# Side-chain swaps in a nanobody against F-box/WD repeat-containing protein 7

The target is F-box/WD repeat-containing protein 7 from *Brachionus plicatilis*.

Target sequence: MEFKQLRIGSRDLTIKIWNLNNSECINTLKGHTDSVYCLQLIDKNTLASGSRDLTIKIWNLNNSECINTLKGHTDSVYCLQLIEKNTLASGSYDHSIKIWKI

Starting nanobody, numbered sequentially along the chain: QVQLVESGGGLVQPGGSLRLSCAASGSSFIFLEMGWYRQAPGEQRESVASMYVQGIANYADSVKGRFTISRDNAKNTVALQMNSLKPEDTAVYYCHALYGGRRGEYDYWGQGTQVTVSS

Co-folded model of the target and the binder:
């Protein structure tokens, strides 16, 4: 099964993961309380999401559970980047870049 | 301030394709959610597609599988590839940019470009 496309609807608080070979939604990730602006695959089974709710959530894609919530930003998180295997950078409208060990 | 200029509209037969482009000028393109709205005569303006800097795209249900939004952050442009066009896609299409910070959400609109799918 290929993990392929992540879709976020306008004002949708969920993250949907699709199998592009058969167009089926294989996961729905719920937990953010405002729009999701960015996603970053950390590894085959782990996804990070950044949101207007000021948080970054780390998801286990095997069971669709939020395994961590990274707090500290004081405005929307608009960008995530994996710098190296266990290090995530986040950009926010609070004018800061934060580095997270994950 | 951001200025948005659309191009690529026109007349096309049903089943045809068009590619709309929007050039953004001004500061901070990478901080903006870029998107497309449309308005048919007598109707409310509706969202068609939008995209954040990391390539997360959102689509209206009516255009899924037919339209593709893309952005080029080096050129400060966003495009809408419209395939399999139908008469109901006839509308003025507007480029839209949104700064989505919680302390100062604001948006910008282009002047619009007409798309007409002949009936």
């Amino acid at each position: 099964m290929e993990f392929k496309q992540l879709r976020i609807g306008s004002r949708d608080l969920t993250i949907k993961i699709w199998n592009l070979n058969n167009s089926e939604c294989i996961n729905t990730l719920k937990g953010h309380t405002d729009s999701v602006y960015c996603l970053q695959l950390i590894d085959k089974n782990t996804l990070a999401s950044g949101s207007r709710d000021l948080t970054i959530k780390i998801w286990n894609l095997n069971n669709s559970e939020c395994i961590n919530t990274l707090k500290g930003h004081t405005d929307s998180v608009y960008c995530l980047q994996l710098i190296e295997k266990n290090t995530l950078a986040s950009g926010s409208y609070d004018h800061s870049i934060k580095i997270w060990k994950i | 301030q951001v200025q948005l200029v659309e191009s690529g509209g026109g007349l096309v037969q049903p089943g045809g394709s068009l590619r709309l482009s929007c050039a953004a000028s001004g500061s901070s393109f990478i901080f903006l959610e870029m998107g497309w709205y449309r308005q048919a005569p007598g109707e409310q303006r509706e969202s068609v597609a939008s995209m954040y800097v990391q390539g997360i795209a959102n689509y209206a249900d009516s255009v899924k599988g037919r339209f593709t939004i893309s952005r080029d952050n080096a050129k400060n442009t966003v495009a809408l590839q419209m395939n399999s066009l139908k008469p109901e896609d006839t509308a003025v299409y507007y480029c839209h940019a949104l700064y989505g910070g919680r302390r100062g959400e604001y948006d910008y609109w282009g002047q619009g470009t007409q798309v007409t799918v002949s009936s």

All structures and outcomes here are computed rather than measured, so real binding may differ.

## The starting contacts of the CDR loops

Phe31His changes a CDR1 residue that rests against target Tyr78 and Tyr93 and hydrogen bonds to the latter through its backbone. This variant is predicted to show weaker binding than the starting design. It has no reliable pose to inspect, but a smaller, more polar ring may be a poorer partner for the tyrosines.

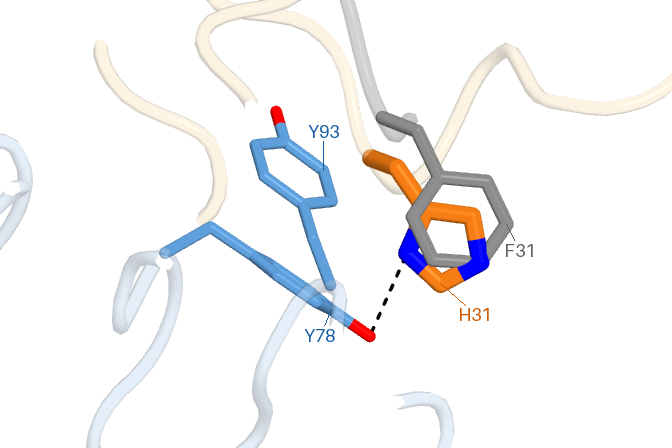
Phe31His beside target Tyr78 and Tyr93, with the old side chain gray, the new one orange and target residues blue. Only one of the repeated predictions is pictured each time, with dashes for its possible hydrogen bonds; a bond that most other predictions lack is treated as absent in the text.

Tyr52Glu replaces a CDR2 ring that lies against target Tyr37. The predicted call is reduced binding. No convincing placement emerges, plausibly because glutamate gives up aromatic packing and puts a charge where it would have to shed water.

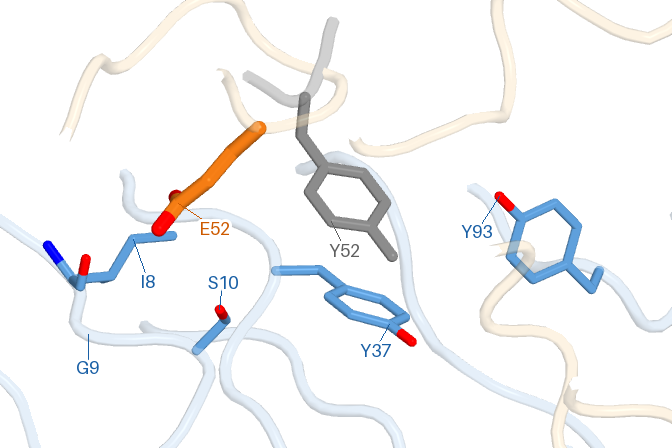
Tyr52Glu with target Ile8, Gly9, Ser10, Tyr37 and Tyr93.

In CDR3, Arg103Lys alters a residue that forms a salt bridge with target Asp75 and a hydrogen bond to the backbone of target Thr74. The swap likely leaves predicted complex formation unaffected. Lysine only grazes those residues, while the binder's Gly100 backbone gains a hydrogen bond to target Arg52. Either that compensates or the arginine's contacts are worth little. The running best keeps Arg103.

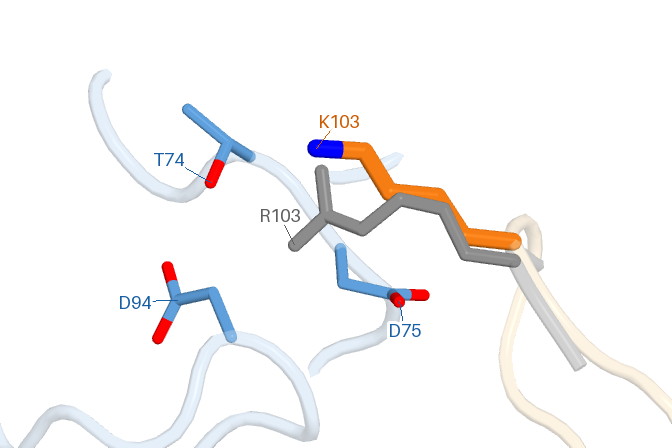
Arg103Lys near target Thr74, Asp75 and Asp94.

Asn58Tyr/Arg102Pro changes two loops together. Binder Asn58 touches target Ile8 and bonds to its backbone, while binder Arg102 lies along target Arg52 and Leu54 and hydrogen bonds with target Arg52 and Asp75. The modelled interaction loses strength against the running best, and its geometry is uncertain. Proline removes a long side chain and a backbone NH, and tyrosine adds bulk, so either could be responsible.

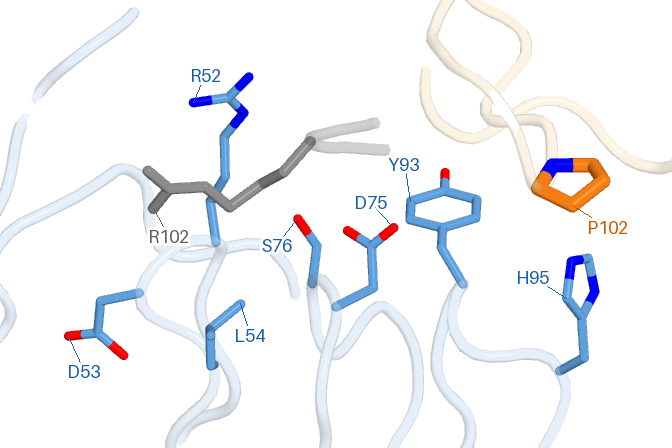
Arg102Pro laid onto the earlier design's pose, near target Arg52, Leu54 and Asp75.

Tyr52Met/Gln54Phe replaces both the ring against target Tyr37 and a glutamine that touches target Cys79 and bonds to the backbone of target Leu80. Weaker binding than the running best is expected, and the variant finds no dependable pose. Methionine lacks the flat ring and phenylalanine cannot make the amide's hydrogen bond, but their effects cannot be separated here.

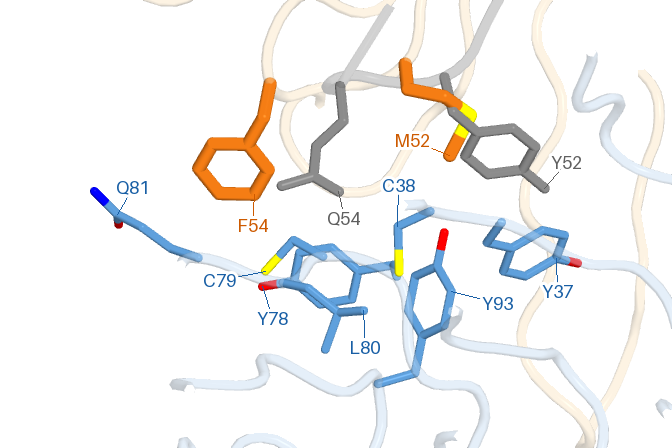
Tyr52Met/Gln54Phe with target Tyr37, Tyr78, Cys79 and Leu80.

## The CDR3 backbone and target Tyr93

Gly101Ile adds a branched side chain at a position that only brushes target Arg52, Asp75, Ser76 and Tyr93. The prediction comes back as reduced binding, with no trustworthy placement. A glycine with little contact can still matter, perhaps by allowing a tight turn or leaving room for the target.

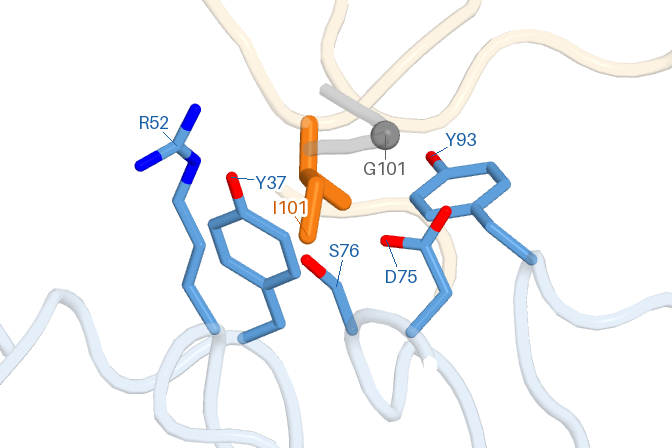
Gly101Ile overlaid on the earlier design's pose, among target Arg52, Asp75, Ser76 and Tyr93.

Next door, Gly100Pro changes a residue whose backbone hydrogen bonds to target Tyr37 and Ser76. In the model, this likely disfavors complex formation. The pose is unresolved, but those bonds may need the close approach and backbone freedom that glycine allows.

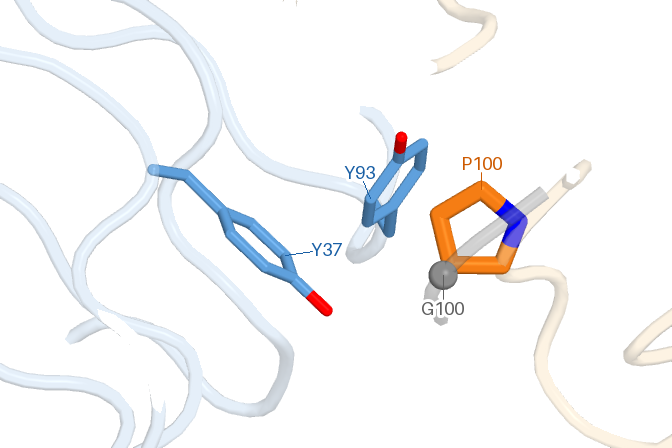
Gly100Pro overlaid on the earlier design's pose, beside target Tyr37 and Tyr93.

Tyr99Phe removes the hydroxyl from a ring that leans on target Tyr93. The computed interaction gains strength, and this variant becomes the running best. Phe99 still meets that tyrosine, but the pose shifts. The backbones of binder Ile30 and Leu32 now bond to target Tyr93 in place of binder Phe31, and Leu32 reaches target Tyr37. Meanwhile, Phe31 leaves target Tyr78 and binder Ile56 leaves target Leu39. The benefit may come from this reseating more than from the ring's own contact.

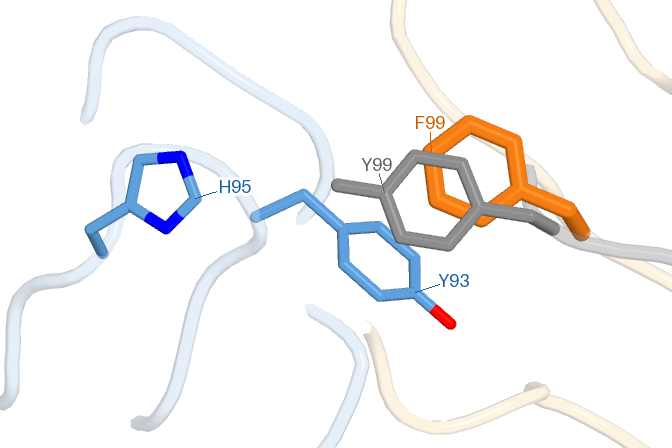
Tyr99Phe beside target Tyr93 and His95.

## CDR1 and CDR2 around target Tyr37

With Phe99 carried forward, Tyr52Asp replaces a ring that now sits against target Ile8 and bonds to its backbone. This variant is expected to bind far more weakly than the running best. No clear pose results; as with glutamate, an acidic side chain seems a poor substitute for a broad packing surface.

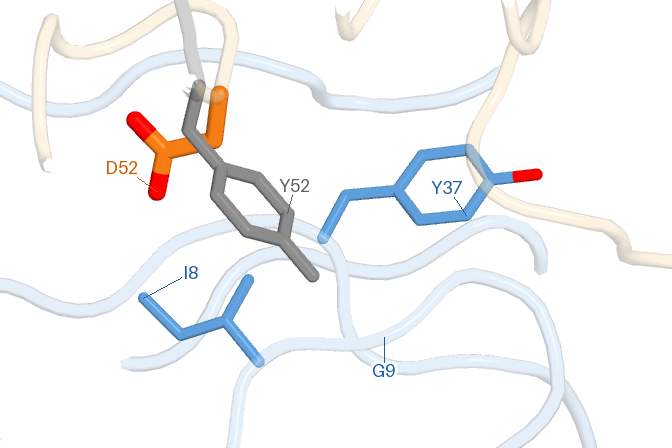
Tyr52Asp placed on the earlier design's pose, with target Ile8, Gly9 and Tyr37.

Leu32Val shortens the CDR1 residue that touches target Tyr37 and bonds through its backbone to target Tyr93. The predicted call is greatly enhanced binding, so Val32 joins the running best. Valine keeps both contacts and also nestles against target Tyr93. Binder Glu33 gains a hydrogen bond to target Ser10, while binder Tyr52 bonds to the backbone of target Gly9 and regains target Tyr37. A more compact hydrophobic side chain probably lets both loops settle closer.

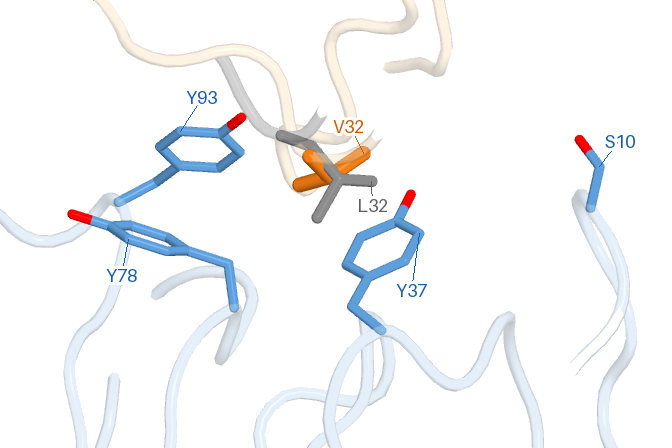
Leu32Val among target Ser10, Tyr37, Tyr78 and Tyr93.

## The flanks of CDR3

Phe99Arg/Gly104Ser swaps the ring against target Tyr93 and a glycine that skims target Arg52. The pair is predicted to favor complex formation, and both swaps enter the running best. Arg99 hardly reaches target Tyr93, and Ser104 has no lasting target contact.

Elsewhere, binder Tyr52 gains a bond to the backbone of target Arg11, and the backbones of binder Gly100 and Arg102 bond to target Tyr93 and Ser76, respectively. Binder Gln54 loses its bond to target Leu39, and Arg102 gives up a bond to target Thr74 and packing against target Asp75. The gain looks indirect, possibly through loop shape, and neither swap alone can be credited.

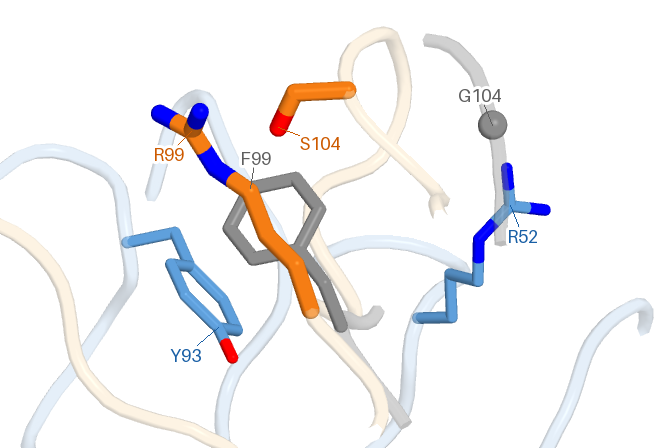
Phe99Arg/Gly104Ser with target Arg52 and Tyr93.

## The target's Ile8 loop and neighboring tyrosines

Tyr52Phe trims a residue that contacts target Ile8 and Tyr37 and hydrogen bonds to the backbone of target Gly9 and Arg11. The modelled interaction keeps about the strength of the running best, which retains Tyr52. Phenylalanine loses those bonds but fits against target Ile8, Gly9 and Tyr37. Binder Arg103 recovers its links to target Thr74 and Asp75, while binder Leu98 parts from target Arg11. The ring appears to matter more than the hydroxyl.

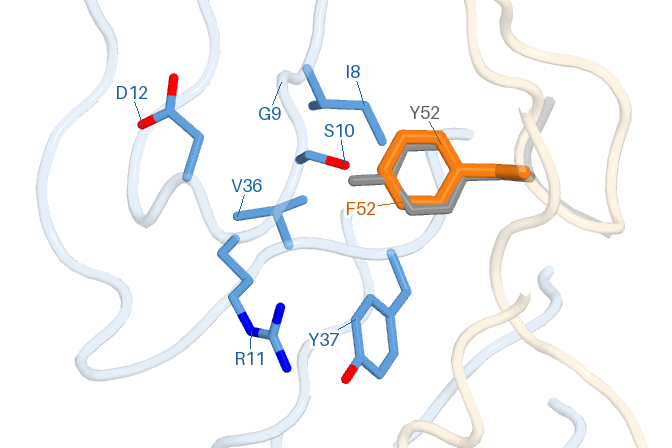
Tyr52Phe beside target Ile8, Gly9, Arg11 and Tyr37.

Val32Phe/Gly100Asn enlarges two binder residues. Val32 now touches target Tyr37, Tyr78 and Tyr93, and the Gly100 backbone bonds to target Tyr37, Ser76 and Tyr93. The expectation is much weaker binding than the running best. The complex has no well-defined arrangement, and crowding around the tyrosines by either new side chain is a reasonable guess.

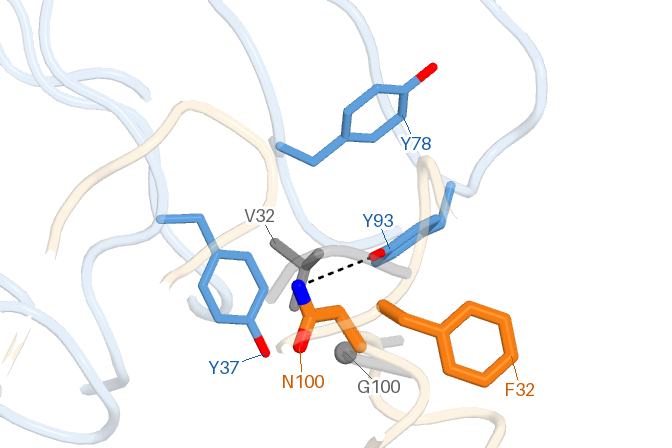
Val32Phe/Gly100Asn with target Tyr37, Tyr78 and Tyr93.

Tyr52Gly removes the whole side chain spanning target Ile8 and Tyr37. The predicted call is sharply reduced binding. Glycine holds no persistent contact, binder Val53 loses target Tyr78, and binder Leu98 loses target Arg11, although binder Glu33 adds a bond to the backbone of target Ser10. Set beside the phenylalanine result, this suggests that the ring supplies packing and helps seat other parts of the binder.

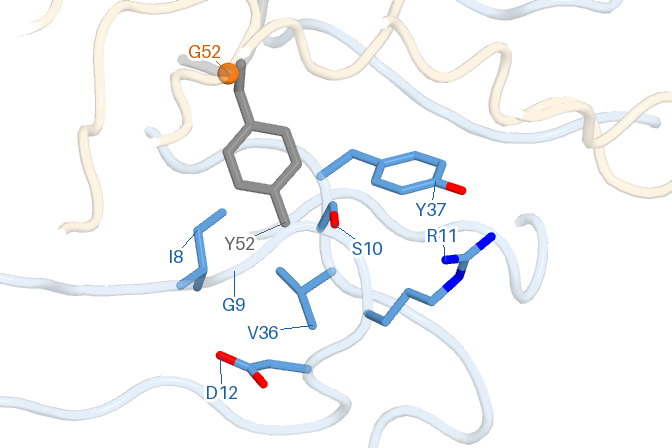
Tyr52Gly beside target Ile8, Ser10, Arg11 and Tyr37.

Gly100Glu puts an acidic side chain on the backbone that bonds to target Tyr37, Ser76 and Tyr93. The swap is computed to strongly disfavor complex formation, leaving no credible pose. Target Arg52 is nearby as a possible charge partner, but the proline, asparagine and glutamate variants together suggest there is little room for a side chain.

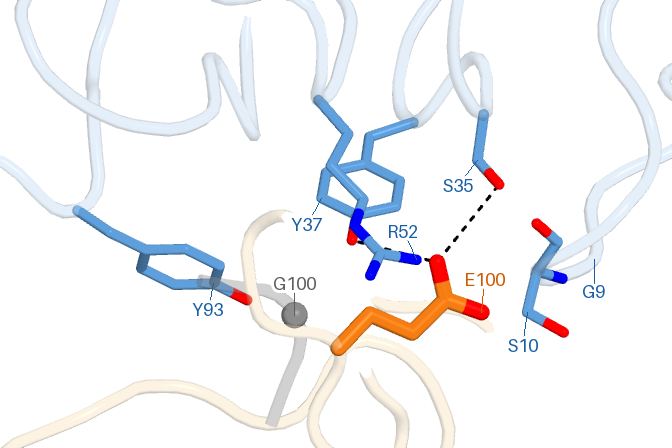
Gly100Glu among target Ser10, Tyr37, Arg52 and Tyr93.

Val32Gln/Gly101Ser changes the valine among the target tyrosines and a glycine whose backbone now bonds to target Arg52. The predicted interaction loses a great deal of strength against the running best. Gln32 still contacts target Tyr37 and Tyr93 and adds a bond to the Tyr37 backbone, but misses target Tyr78. Ser101 trades the Arg52 bond for one to target Asp75 and touches target Tyr93.

Binder Gln54 picks up target Cys38 and Leu39, whereas binder Glu33 loses target Ser10 and binder Tyr52 loses its bond to target Arg11. The new hydrogen bonds apparently do not repay the disturbed fit, though either swap could be the cause.

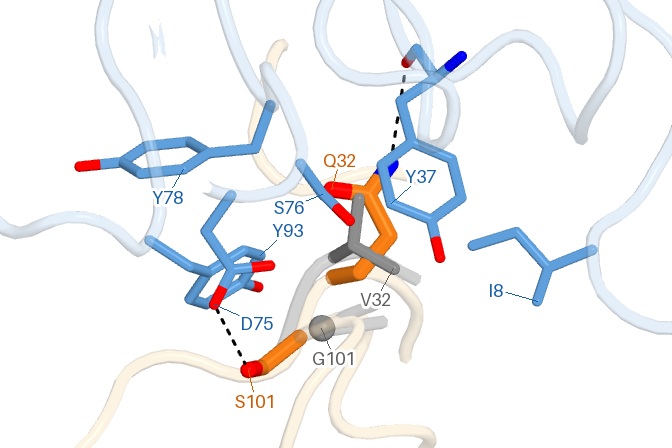
Val32Gln/Gly101Ser with target Tyr37, Asp75, Tyr78 and Tyr93.

## The interface as a whole

The best design is Leu32Val/Tyr99Arg/Gly104Ser relative to the start. It has a confidently modelled interface and is predicted to bind far better than the starting nanobody.

Final sequence: QVQLVESGGGLVQPGGSLRLSCAASGSSFIFVEMGWYRQAPGEQRESVASMYVQGIANYADSVKGRFTISRDNAKNTVALQMNSLKPEDTAVYYCHALRGGRRSEYDYWGQGTQVTVSS

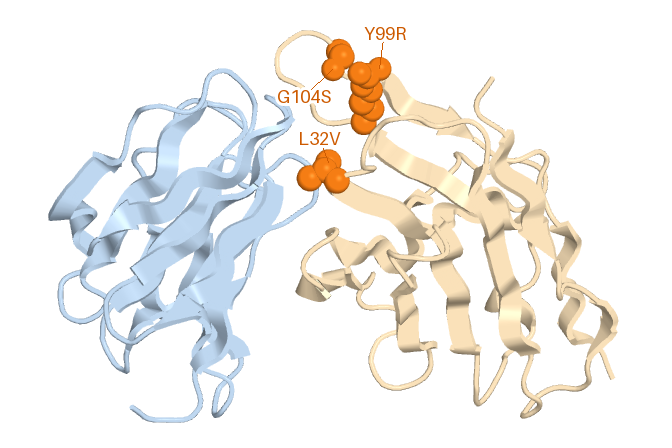
The whole final complex, with the target pale blue, the binder pale orange and side chains that differ from the start as orange spheres.

The predictions favor a close fit around target Tyr37, Tyr78 and Tyr93. On the binder, that means a compact hydrophobic valine at 32, an aromatic ring at 52 reaching across to target Ile8, and glycines at 100 and 101, where the backbone makes the hydrogen bonds. Position 99 need not be aromatic, at least alongside Ser104, and 103 tolerates lysine.

Around this core, binder Glu33, Gln54 and Asn58 bond to target Ser10, Leu80 and Ile8, respectively, and binder Arg102 lies along target Arg52 and Leu54. Binder Glu105 pairs with target Arg11 and Arg52, and binder Asp107 with Arg11. None of these is swapped alone, so their individual value is less certain.

The predictions argue against an acid or glycine at 52, against replacing the glycines at 100 and 101 and, in the starting pose, against histidine at 31. Bulky or polar residues at 32 also look unfavorable, though that evidence comes only from paired swaps.